The target was a BON domain-containing protein from Kineococcus, possibly a single domain of it. Its binding site combined a short helical stretch with loops in which acidic side chains lay among prolines and other nonpolar residues.

Target sequence: MSDRDAARAAKSQVQDLVGSDPRVNGIGLTHVGPAWAVKVNVVDDQDYPELPEQVSGVPVVVRGVGRISAL

The binder was an antibody Fv with a heavy chain (HC) and a light chain (LC), each numbered sequentially rather than by an antibody scheme. Residues without an HC or LC label belong to the target.

Starting design: VH: EVQLVESGGGLVQPGGSLRLSCAASGYDFGDRNIHWVRQAPGKGLEWVARVRPDSGSTSYNQKFKGRFTLSVDNSKNTAYLQMNSLRAEDTAVYYCARSGLWWWGQGTLVTVSS VL: DIQMTQSPSSLSASVGDRVTITCRSSQSISISEGKSLLHWYQQKPGKAPKLLIYTTNLLQSGVPSRFSGSGSGTDFTLTISSLQPEDFATYFCSQGSSSTYTFGQGTKVEIK

Co-folded model of the target and the binder:
Amino acid sequence: MSDRDAARAAKSQVQDLVGSDPRVNGIGLTHVGPAWAVKVNVVDDQDYPELPEQVSGVPVVVRGVGRISAL
Amino acid sequence: EVQLVESGGGLVQPGGSLRLSCAASGYDFGDRNIHWVRQAPGKGLEWVARVRPDSGSTSYNQKFKGRFTLSVDNSKNTAYLQMNSLRAEDTAVYYCARSGLWWWGQGTLVTVSS
Amino acid sequence: DIQMTQSPSSLSASVGDRVTITCRSSQSISISEGKSLLHWYQQKPGKAPKLLIYTTNLLQSGVPSRFSGSGSGTDFTLTISSLQPEDFATYFCSQGSSSTYTFGQGTKVEIK
């Protein structure tokens, strides 16, 4: 299984875990150094579920996008 | 190899202040949250706070809000826990831990005593 | 805050025994599809806690398969199927489903 294929499988697992949580804004793929990782975007940097550091050996990272002004 | 090293613990009088440091290495410091968790002698674990090094955003256990301030210096890959107005019940080993509480340092002892 | 209560507070057991520790939350800690960010840690005297089980039932890398976790909602269990000498320690549960962490008070497992 390629590193990208492993990351896609881990992304699906993270979606099952937190994808319905209203504090989570989106789930995607990214890199941590040279490695593929699952990226979880959260609505509020101060209010989100603490995610596992990795799933199935694939890193999981949280990125805060904050609340975005409409202007 | 991931390492988290706490320092700055010691003996302090009630009402005093102390700053703890958590020096991180072995990964990109901006990629992972840093938490502080404390353990009073012979007692259980108590989460104190977390910080996102990439933004500086913090979250606190409400018990400590106003007395403890968590910050980062990204140029030194270090998180700081500033503790003010210390009380005897703040006596504990203070651990720093990386996101999800996956990796823990060895802890630094803070003793608040007259 | 979500309070976590462990049972028992301590137990004595022999090598080879099956050990069960329970953890109960003051309210549901389910976040999605019945899944919970409920974690189990082992702590030996003078050492930092070590993660054993994350997300209710997922085994951390390097942790022996005699450790397992189960549960949902408010009720969770850590099981050691055949206790080994290195397993005498204090065990903590934690929840990370809210925006904060809270821990159980711990369960000390002692040799009989």

All structures and binding outcomes described here came from computation, and none was measured. In the starting model, HC arginines formed salt bridges with target D45, E50 and E53, while the LC covered L17 and P52. This Fv was the first lead, and each design was built on the current lead and compared with it.

The first design, HC N33Q/S57G/W102Y with LC L37V, gave a predicted loss. In CDR-H1, HC Q33 kept the hydrogen bond to Y48 but not that to E50, and in CDR-H2, HC G57 had no side chain to rest against D45. The smaller ring of HC Y102 in CDR-H3 no longer reached Q54, while LC V37 in CDR-L1 exchanged L17, P49 and P52 for E50. HC H35 and HC R50 also lost their polar links to E50, so the cost was probably spread across the interface.

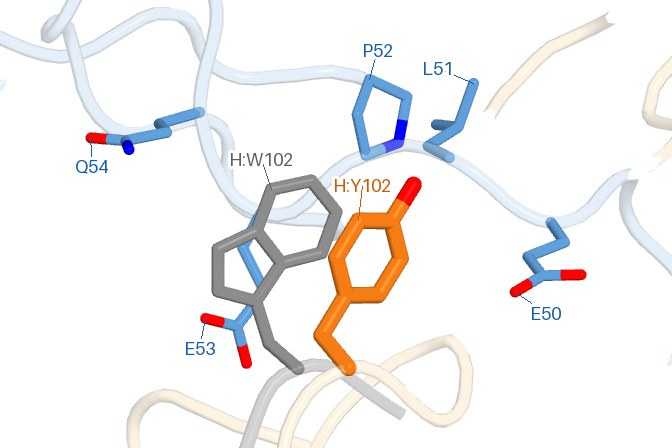
HC W102Y beside target E50 to Q54, with the old side chain gray, the new one orange and target residues blue. Here and below, any dashes link polar atoms that lie close in one sampled model; the discussion ignores those that don't recur across predictions.

HC R32Y with LC L37K/S98N was predicted to destabilize the complex greatly. HC R32 in CDR-H1 had hydrogen-bonded to the backbone of E53 and V60, whereas LC S98 in CDR-L3 had only grazed the target. The variant could not be placed reliably. A charge at LC 37, facing leucine and prolines, may have been costly, but its effect was not isolated.

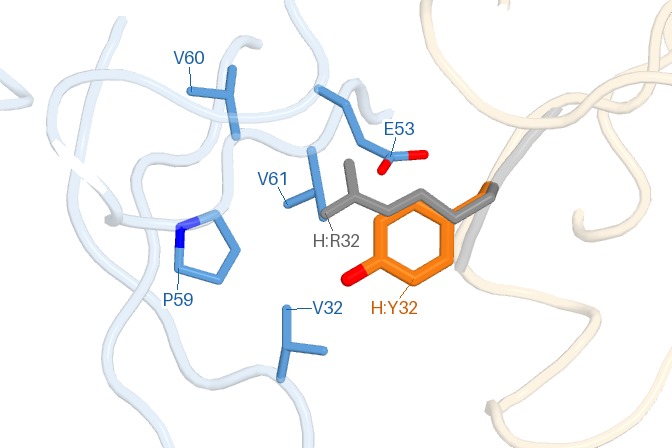
HC R32Y overlaid on the earlier pose, near target V32, E53 and V60.

Combining HC R52Q with LC G96L/Y101W produced a large predicted loss. HC R52 in CDR-H2 had paired with D45 and bonded to the V62 backbone, and both CDR-L3 residues had contacted E50. No dependable binding mode emerged, though removing a salt bridge while adding bulk around E50 offered a plausible explanation.

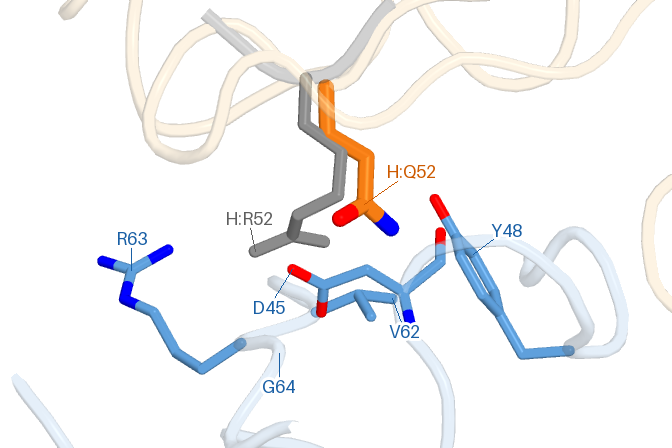
HC R52Q superimposed on the earlier pose, with target D45, V62 and R63.

For HC N33S/R50F/D54S, the outcome was a predicted loss. None of the new side chains held a steady contact. HC N33 had hydrogen-bonded to Y48 and E50, and HC R50 in CDR-H2 had lain against Y48 and paired with E50, whereas HC D54 had been peripheral. HC R52 picked up a salt bridge to E50, but this apparently did not replace the glutamate's former partners, which included HC H35.

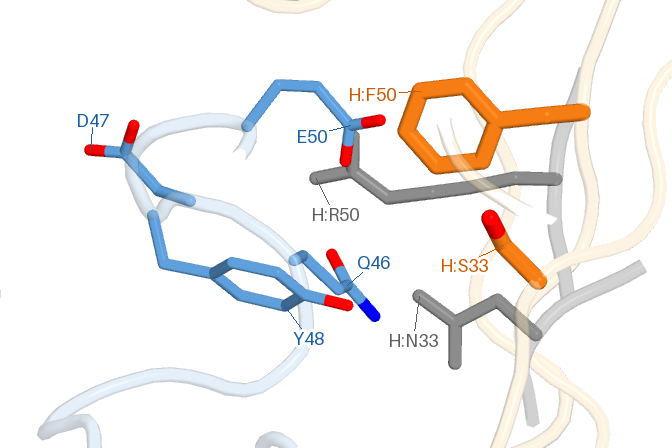
HC N33S/R50F beside target Y48 and E50.

The design carrying HC R32Y/W102Y and LC I31Y/S97W was predicted to destabilize the complex severely. In the current lead, LC I31 of CDR-L1 touched L17, and the backbone of LC S97 in CDR-L3 bonded to R23. Large rings there might have crowded the target, but the new geometry was too uncertain to separate this from the HC changes near E53.

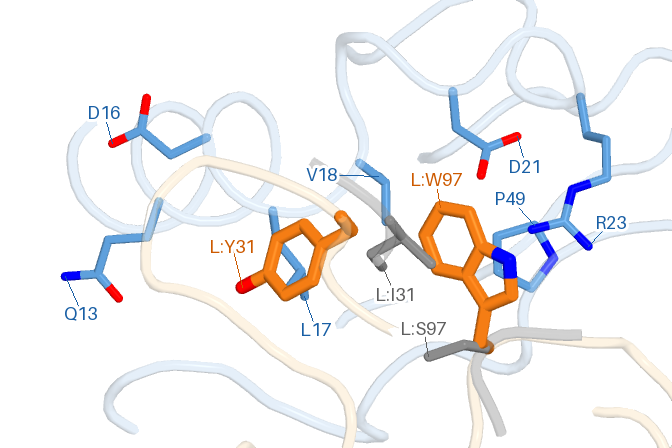
LC I31Y/S97W laid over the earlier pose, near target L17, D21 and R23.

HC R32G/D54L with LC S32T/Y54I led to a large predicted loss. Glycine removed the HC side chain that had bonded to the target backbone, and isoleucine replaced an LC framework ring that had rested on P52. LC S32 in CDR-L1 had bonded to the D16 backbone. Without a trustworthy structure, the responsible substitution remained unknown.

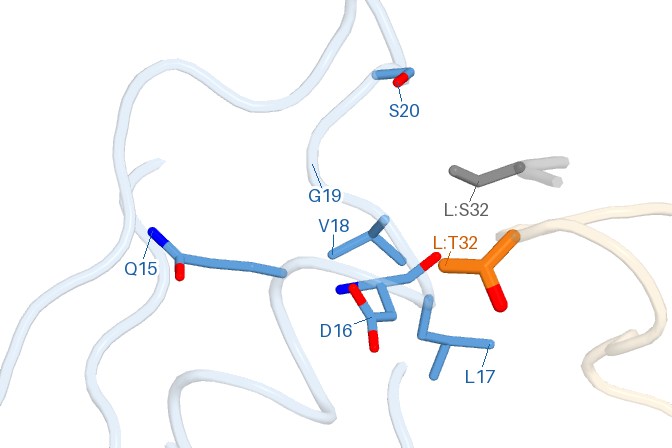
LC S32T overlaid on the earlier pose, beside target D16 and L17.

The single substitution HC R52Y was predicted to destabilize the complex strongly. Arginine had supplied a salt bridge to D45, a hydrogen bond to the V62 backbone and packing against R63. Although the variant's contacts could not be established, a rigid, neutral ring seemed a poor replacement for a flexible cation facing aspartate.

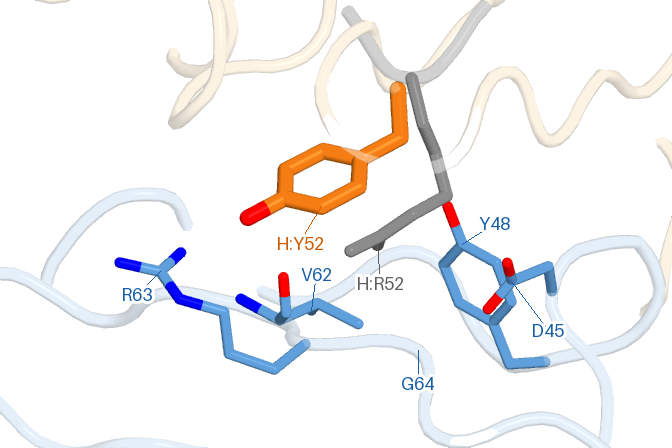
HC R52Y superimposed on the earlier pose, among target D45, V62 and R63.

With HC R32N/N33R and LC S99H came a large predicted loss. These substitutions shortened the residue that had reached the E53 and V60 backbone, lengthened the one fitted against Y48 and E50, and put a CDR-L3 ring beside D47. No reliable arrangement was found. The result suggested that a positive charge near this acidic loop needed the right position to be useful.

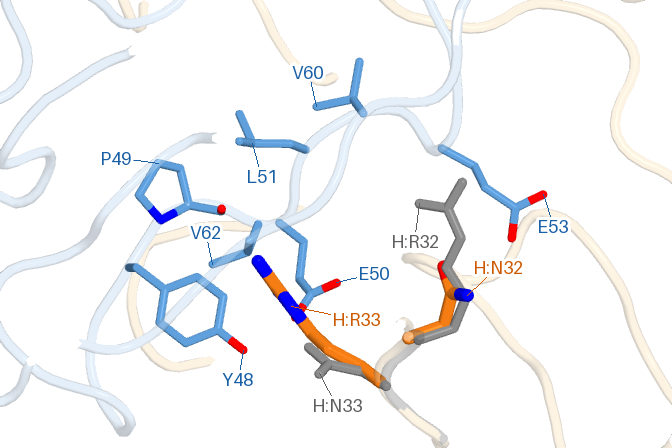
HC R32N/N33R laid over the earlier pose, with target Y48, E50 and E53.

HC R32K alone gave a predicted loss. Lysine preserved the charge and the packing on E53, but not the hydrogen bonds to the E53 and V60 backbone. Bonds from HC S99 to E53 and from HC S59 to Q46 also disappeared. Lacking arginine's branched set of donors, lysine apparently surrendered contacts while offering little in exchange.

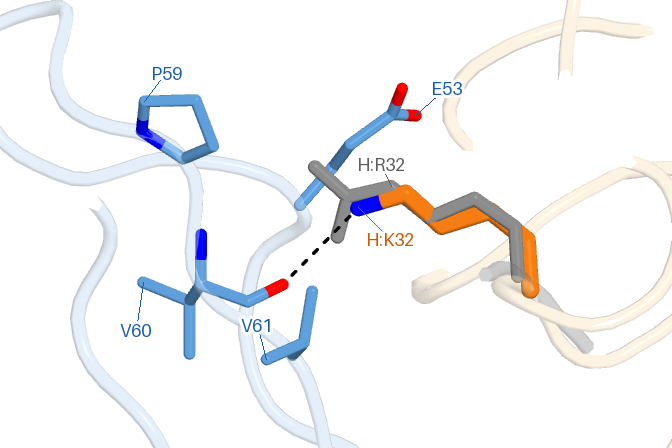
HC R32K near target E53 and V60.

HC R98P with LC L37T/Y54H/Y101Q was predicted to destabilize the complex markedly. Proline could not maintain the CDR-H3 salt bridge to E53, and the LC substitutions placed smaller, more polar residues where the current lead packed against L17, P49, E50 and P52. Either change could have mattered, and the model settled on no clear placement.

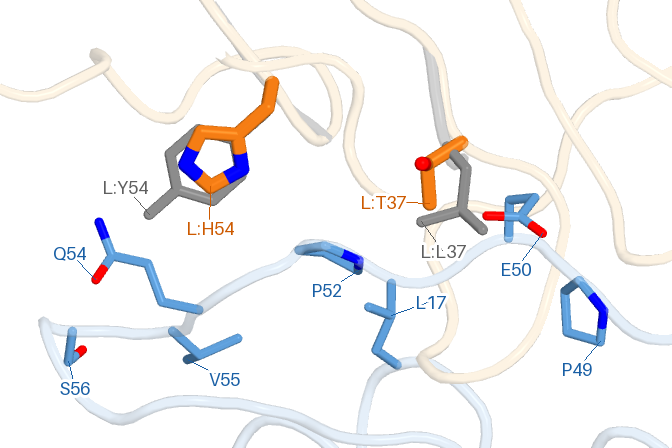
LC L37T/Y54H overlaid on the earlier pose, near target L17, P49 and P52.

HC D31E/R32Y with LC I31V yielded a predicted gain and became the current lead. HC E31 retained the salt bridge to R63 and also reached V32. HC Y32 traded arginine's bonds to the target backbone for packing across V32, E53 and V61, while LC V31 touched V18 as well as L17. The added nonpolar contact may have outweighed the lost hydrogen bonds from HC N33 and HC H35 to E50 and from HC S59 to Q46. No substitution could be credited alone, but HC R32Y, present in two earlier predicted losses, was evidently tolerated in this company.

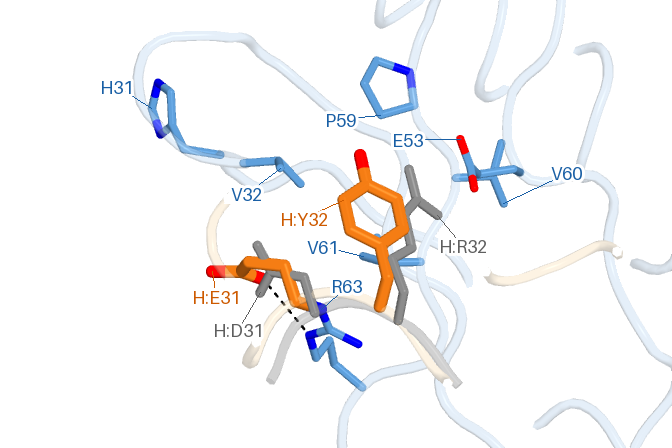
HC D31E/R32Y with target V32, E53, V61 and R63.

LC Y101F was predicted to destabilize the complex. Phenylalanine packed on E50 as tyrosine had, so the local contact did not explain the result. Elsewhere, HC R52 lost its salt bridge to D45, HC S57 its bond to Q46 and HC E31 its contact with V32, perhaps reflecting a shift in how the Fv sat.

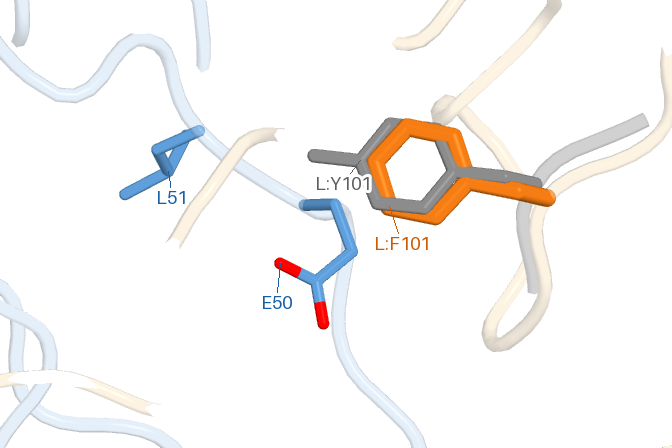
LC Y101F beside target E50 and L51.

HC D54S/S59T with LC G96S/S97L was predicted to stabilize the complex, and all four substitutions were carried forward. LC S96 kept glycine's backbone bond with E50, adding packing and a side-chain hydrogen bond to that residue's backbone. HC N33 and HC H35 regained their bonds to E50, and HC T59 in CDR-H2 bonded to the Q46 backbone. LC L97 preserved the main-chain bond to R23, while HC S54 made no lasting contact. Fuller engagement of E50 and Q46 was the likeliest source of the joint benefit.

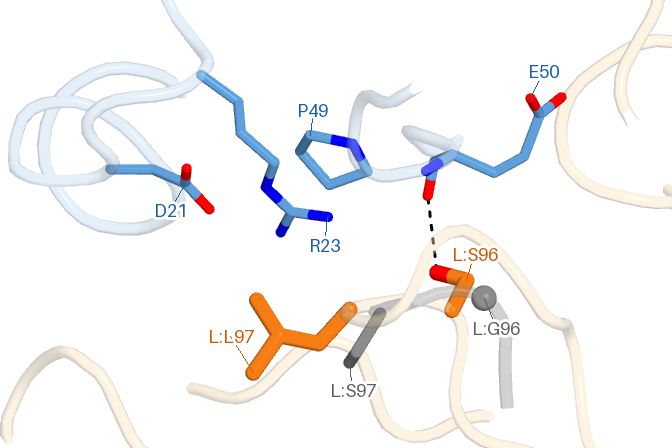
LC G96S/S97L near target R23, P49 and E50.

The combination of HC N33W/W102K and LC S96I brought a large predicted loss. Two small hydrogen-bonding partners of E50 became bulky and largely nonpolar, and lysine replaced the ring that had covered P52, E53 and Q54. Crowding and lost packing were reasonable suspects, although no credible pose was available to confirm them.

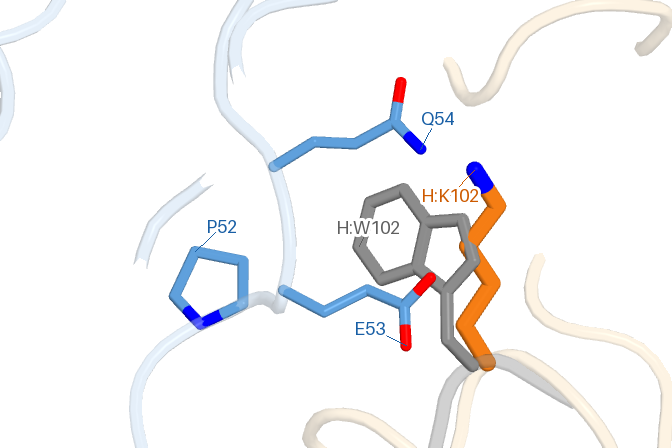
HC W102K superimposed on the earlier pose, beside target P52, E53 and Q54.

HC W102F gave a predicted gain and entered the current lead. Phenylalanine covered P52, E53 and Q54, as tryptophan had, and LC Q60 in CDR-L2 acquired a hydrogen bond to Q54. A compact nonpolar ring may have let this target loop settle closer to the LC. Tyrosine had been tried here only alongside other substitutions, which prevented a direct comparison.

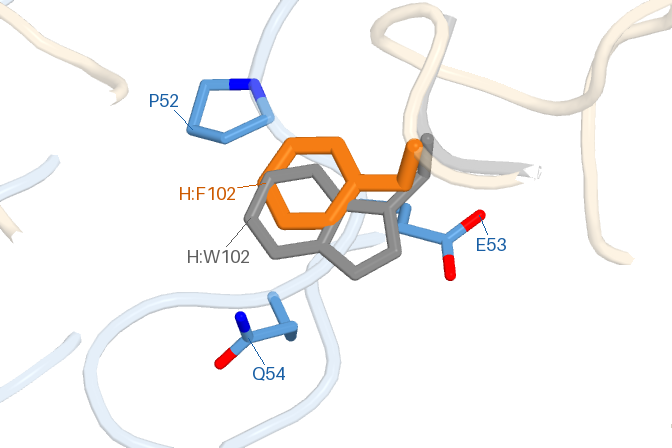
HC W102F against target P52, E53 and Q54.

The result of HC S57Q was a predicted loss. Glutamine still packed on D45, but exchanged serine's bond to the D45 backbone for one to Q46. The bonds from HC R52 to the V62 backbone and from LC S99 to D47 were also lost, suggesting that the longer side chain disturbed the surrounding fit.

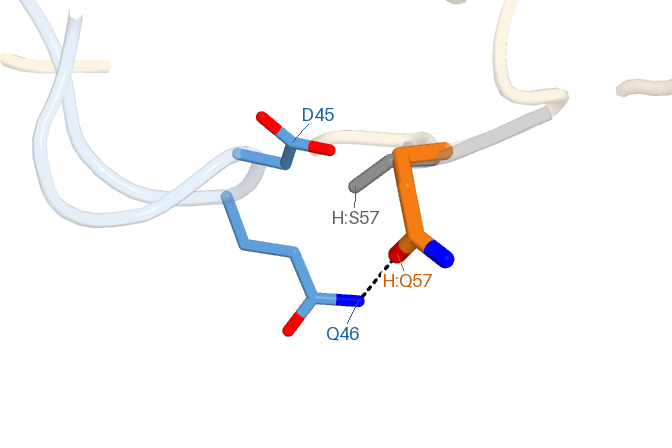
HC S57Q beside target D45 and Q46.

LC S99Y was predicted to destabilize the complex substantially. Serine had hydrogen-bonded to D47, whereas tyrosine only brushed R23, Q46, D47 and Y48. Its hydroxyl probably sat too far from the backbone to serve the same role, and new contacts from HC T58 to Q46 and from LC V31 to V18 did not compensate.

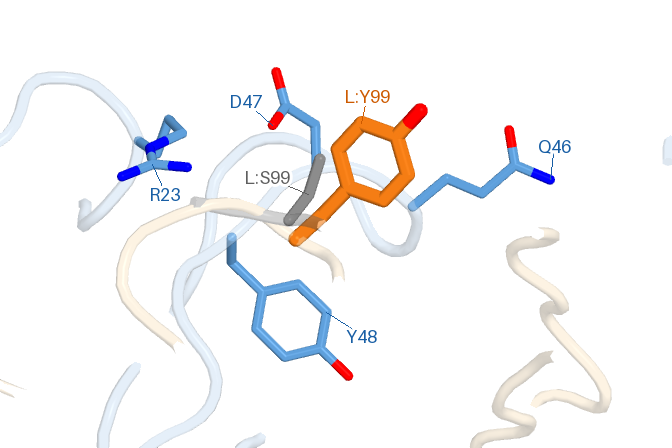
LC S99Y among target R23, Q46, D47 and Y48.

LC Y101I produced a predicted gain and was retained. Isoleucine continued to pack on E50, and HC G100 in CDR-H3 formed a new backbone-to-backbone hydrogen bond with L51. Because phenylalanine had been unfavorable here, the benefit probably arose from the smaller, branched shape rather than from removal of the hydroxyl.

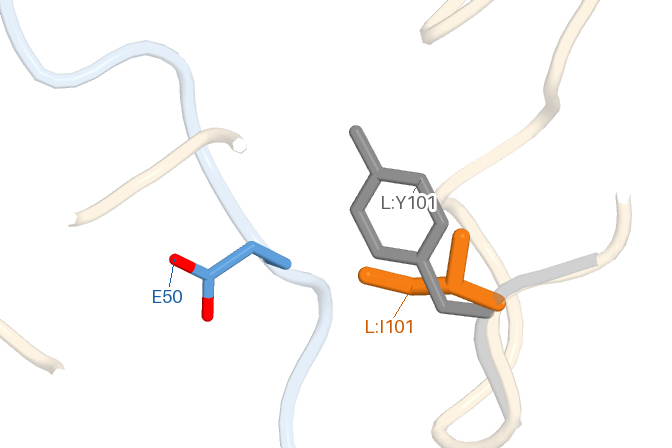
LC Y101I beside target E50.

The best design overall thus carried HC D31E/R32Y/D54S/S59T/W102F and LC I31V/G96S/S97L/Y101I. It showed a large predicted gain over the start, with a confidently modelled interface.

Final design: VH: EVQLVESGGGLVQPGGSLRLSCAASGYDFGEYNIHWVRQAPGKGLEWVARVRPSSGSTTYNQKFKGRFTLSVDNSKNTAYLQMNSLRAEDTAVYYCARSGLFWWGQGTLVTVSS VL: DIQMTQSPSSLSASVGDRVTITCRSSQSISVSEGKSLLHWYQQKPGKAPKLLIYTTNLLQSGVPSRFSGSGSGTDFTLTISSLQPEDFATYFCSQSLSSTITFGQGTKVEIK

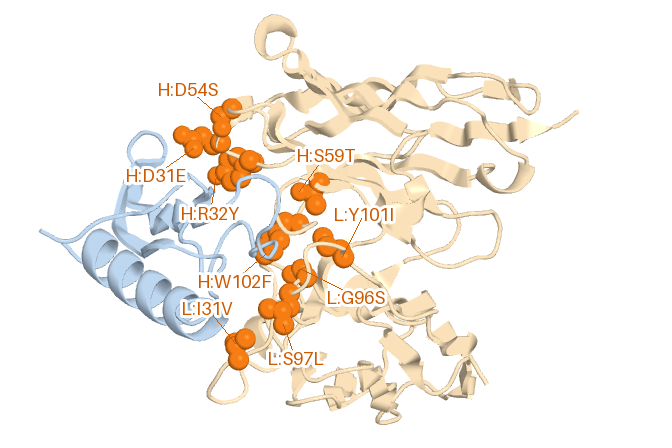
The whole final complex, with the target pale blue, the binder pale orange and side chains that differ from the start as orange spheres.

Taken together, the predictions favored a binder that met the target's acidic loop with precisely placed partners: arginines at HC 52, HC 50 and HC 98 for D45, E50 and E53, respectively, and an acidic residue at HC 31 for R63. Around E50, they favored compact hydrogen-bonding residues, namely HC N33, HC H35 and LC S96, with isoleucine rather than a ring at LC 101. Short hydroxyl side chains at HC 57, HC 59 and LC 99 suited D45, Q46 and D47. The nonpolar surface was best matched by phenylalanine at HC 102 and tyrosine at LC 54 over P52, and by aliphatic residues at LC 31 and LC 37 against L17. Tyrosine at HC 32 was supported only in combination.

The clearest changes to avoid were tyrosine at HC 52 or LC 99, lysine at HC 32, glutamine at HC 57 and phenylalanine at LC 101. Less directly, the combined substitutions argued against replacing the polar partners of E50 with bulky residues, or placing charge against the L17 and P52 patch.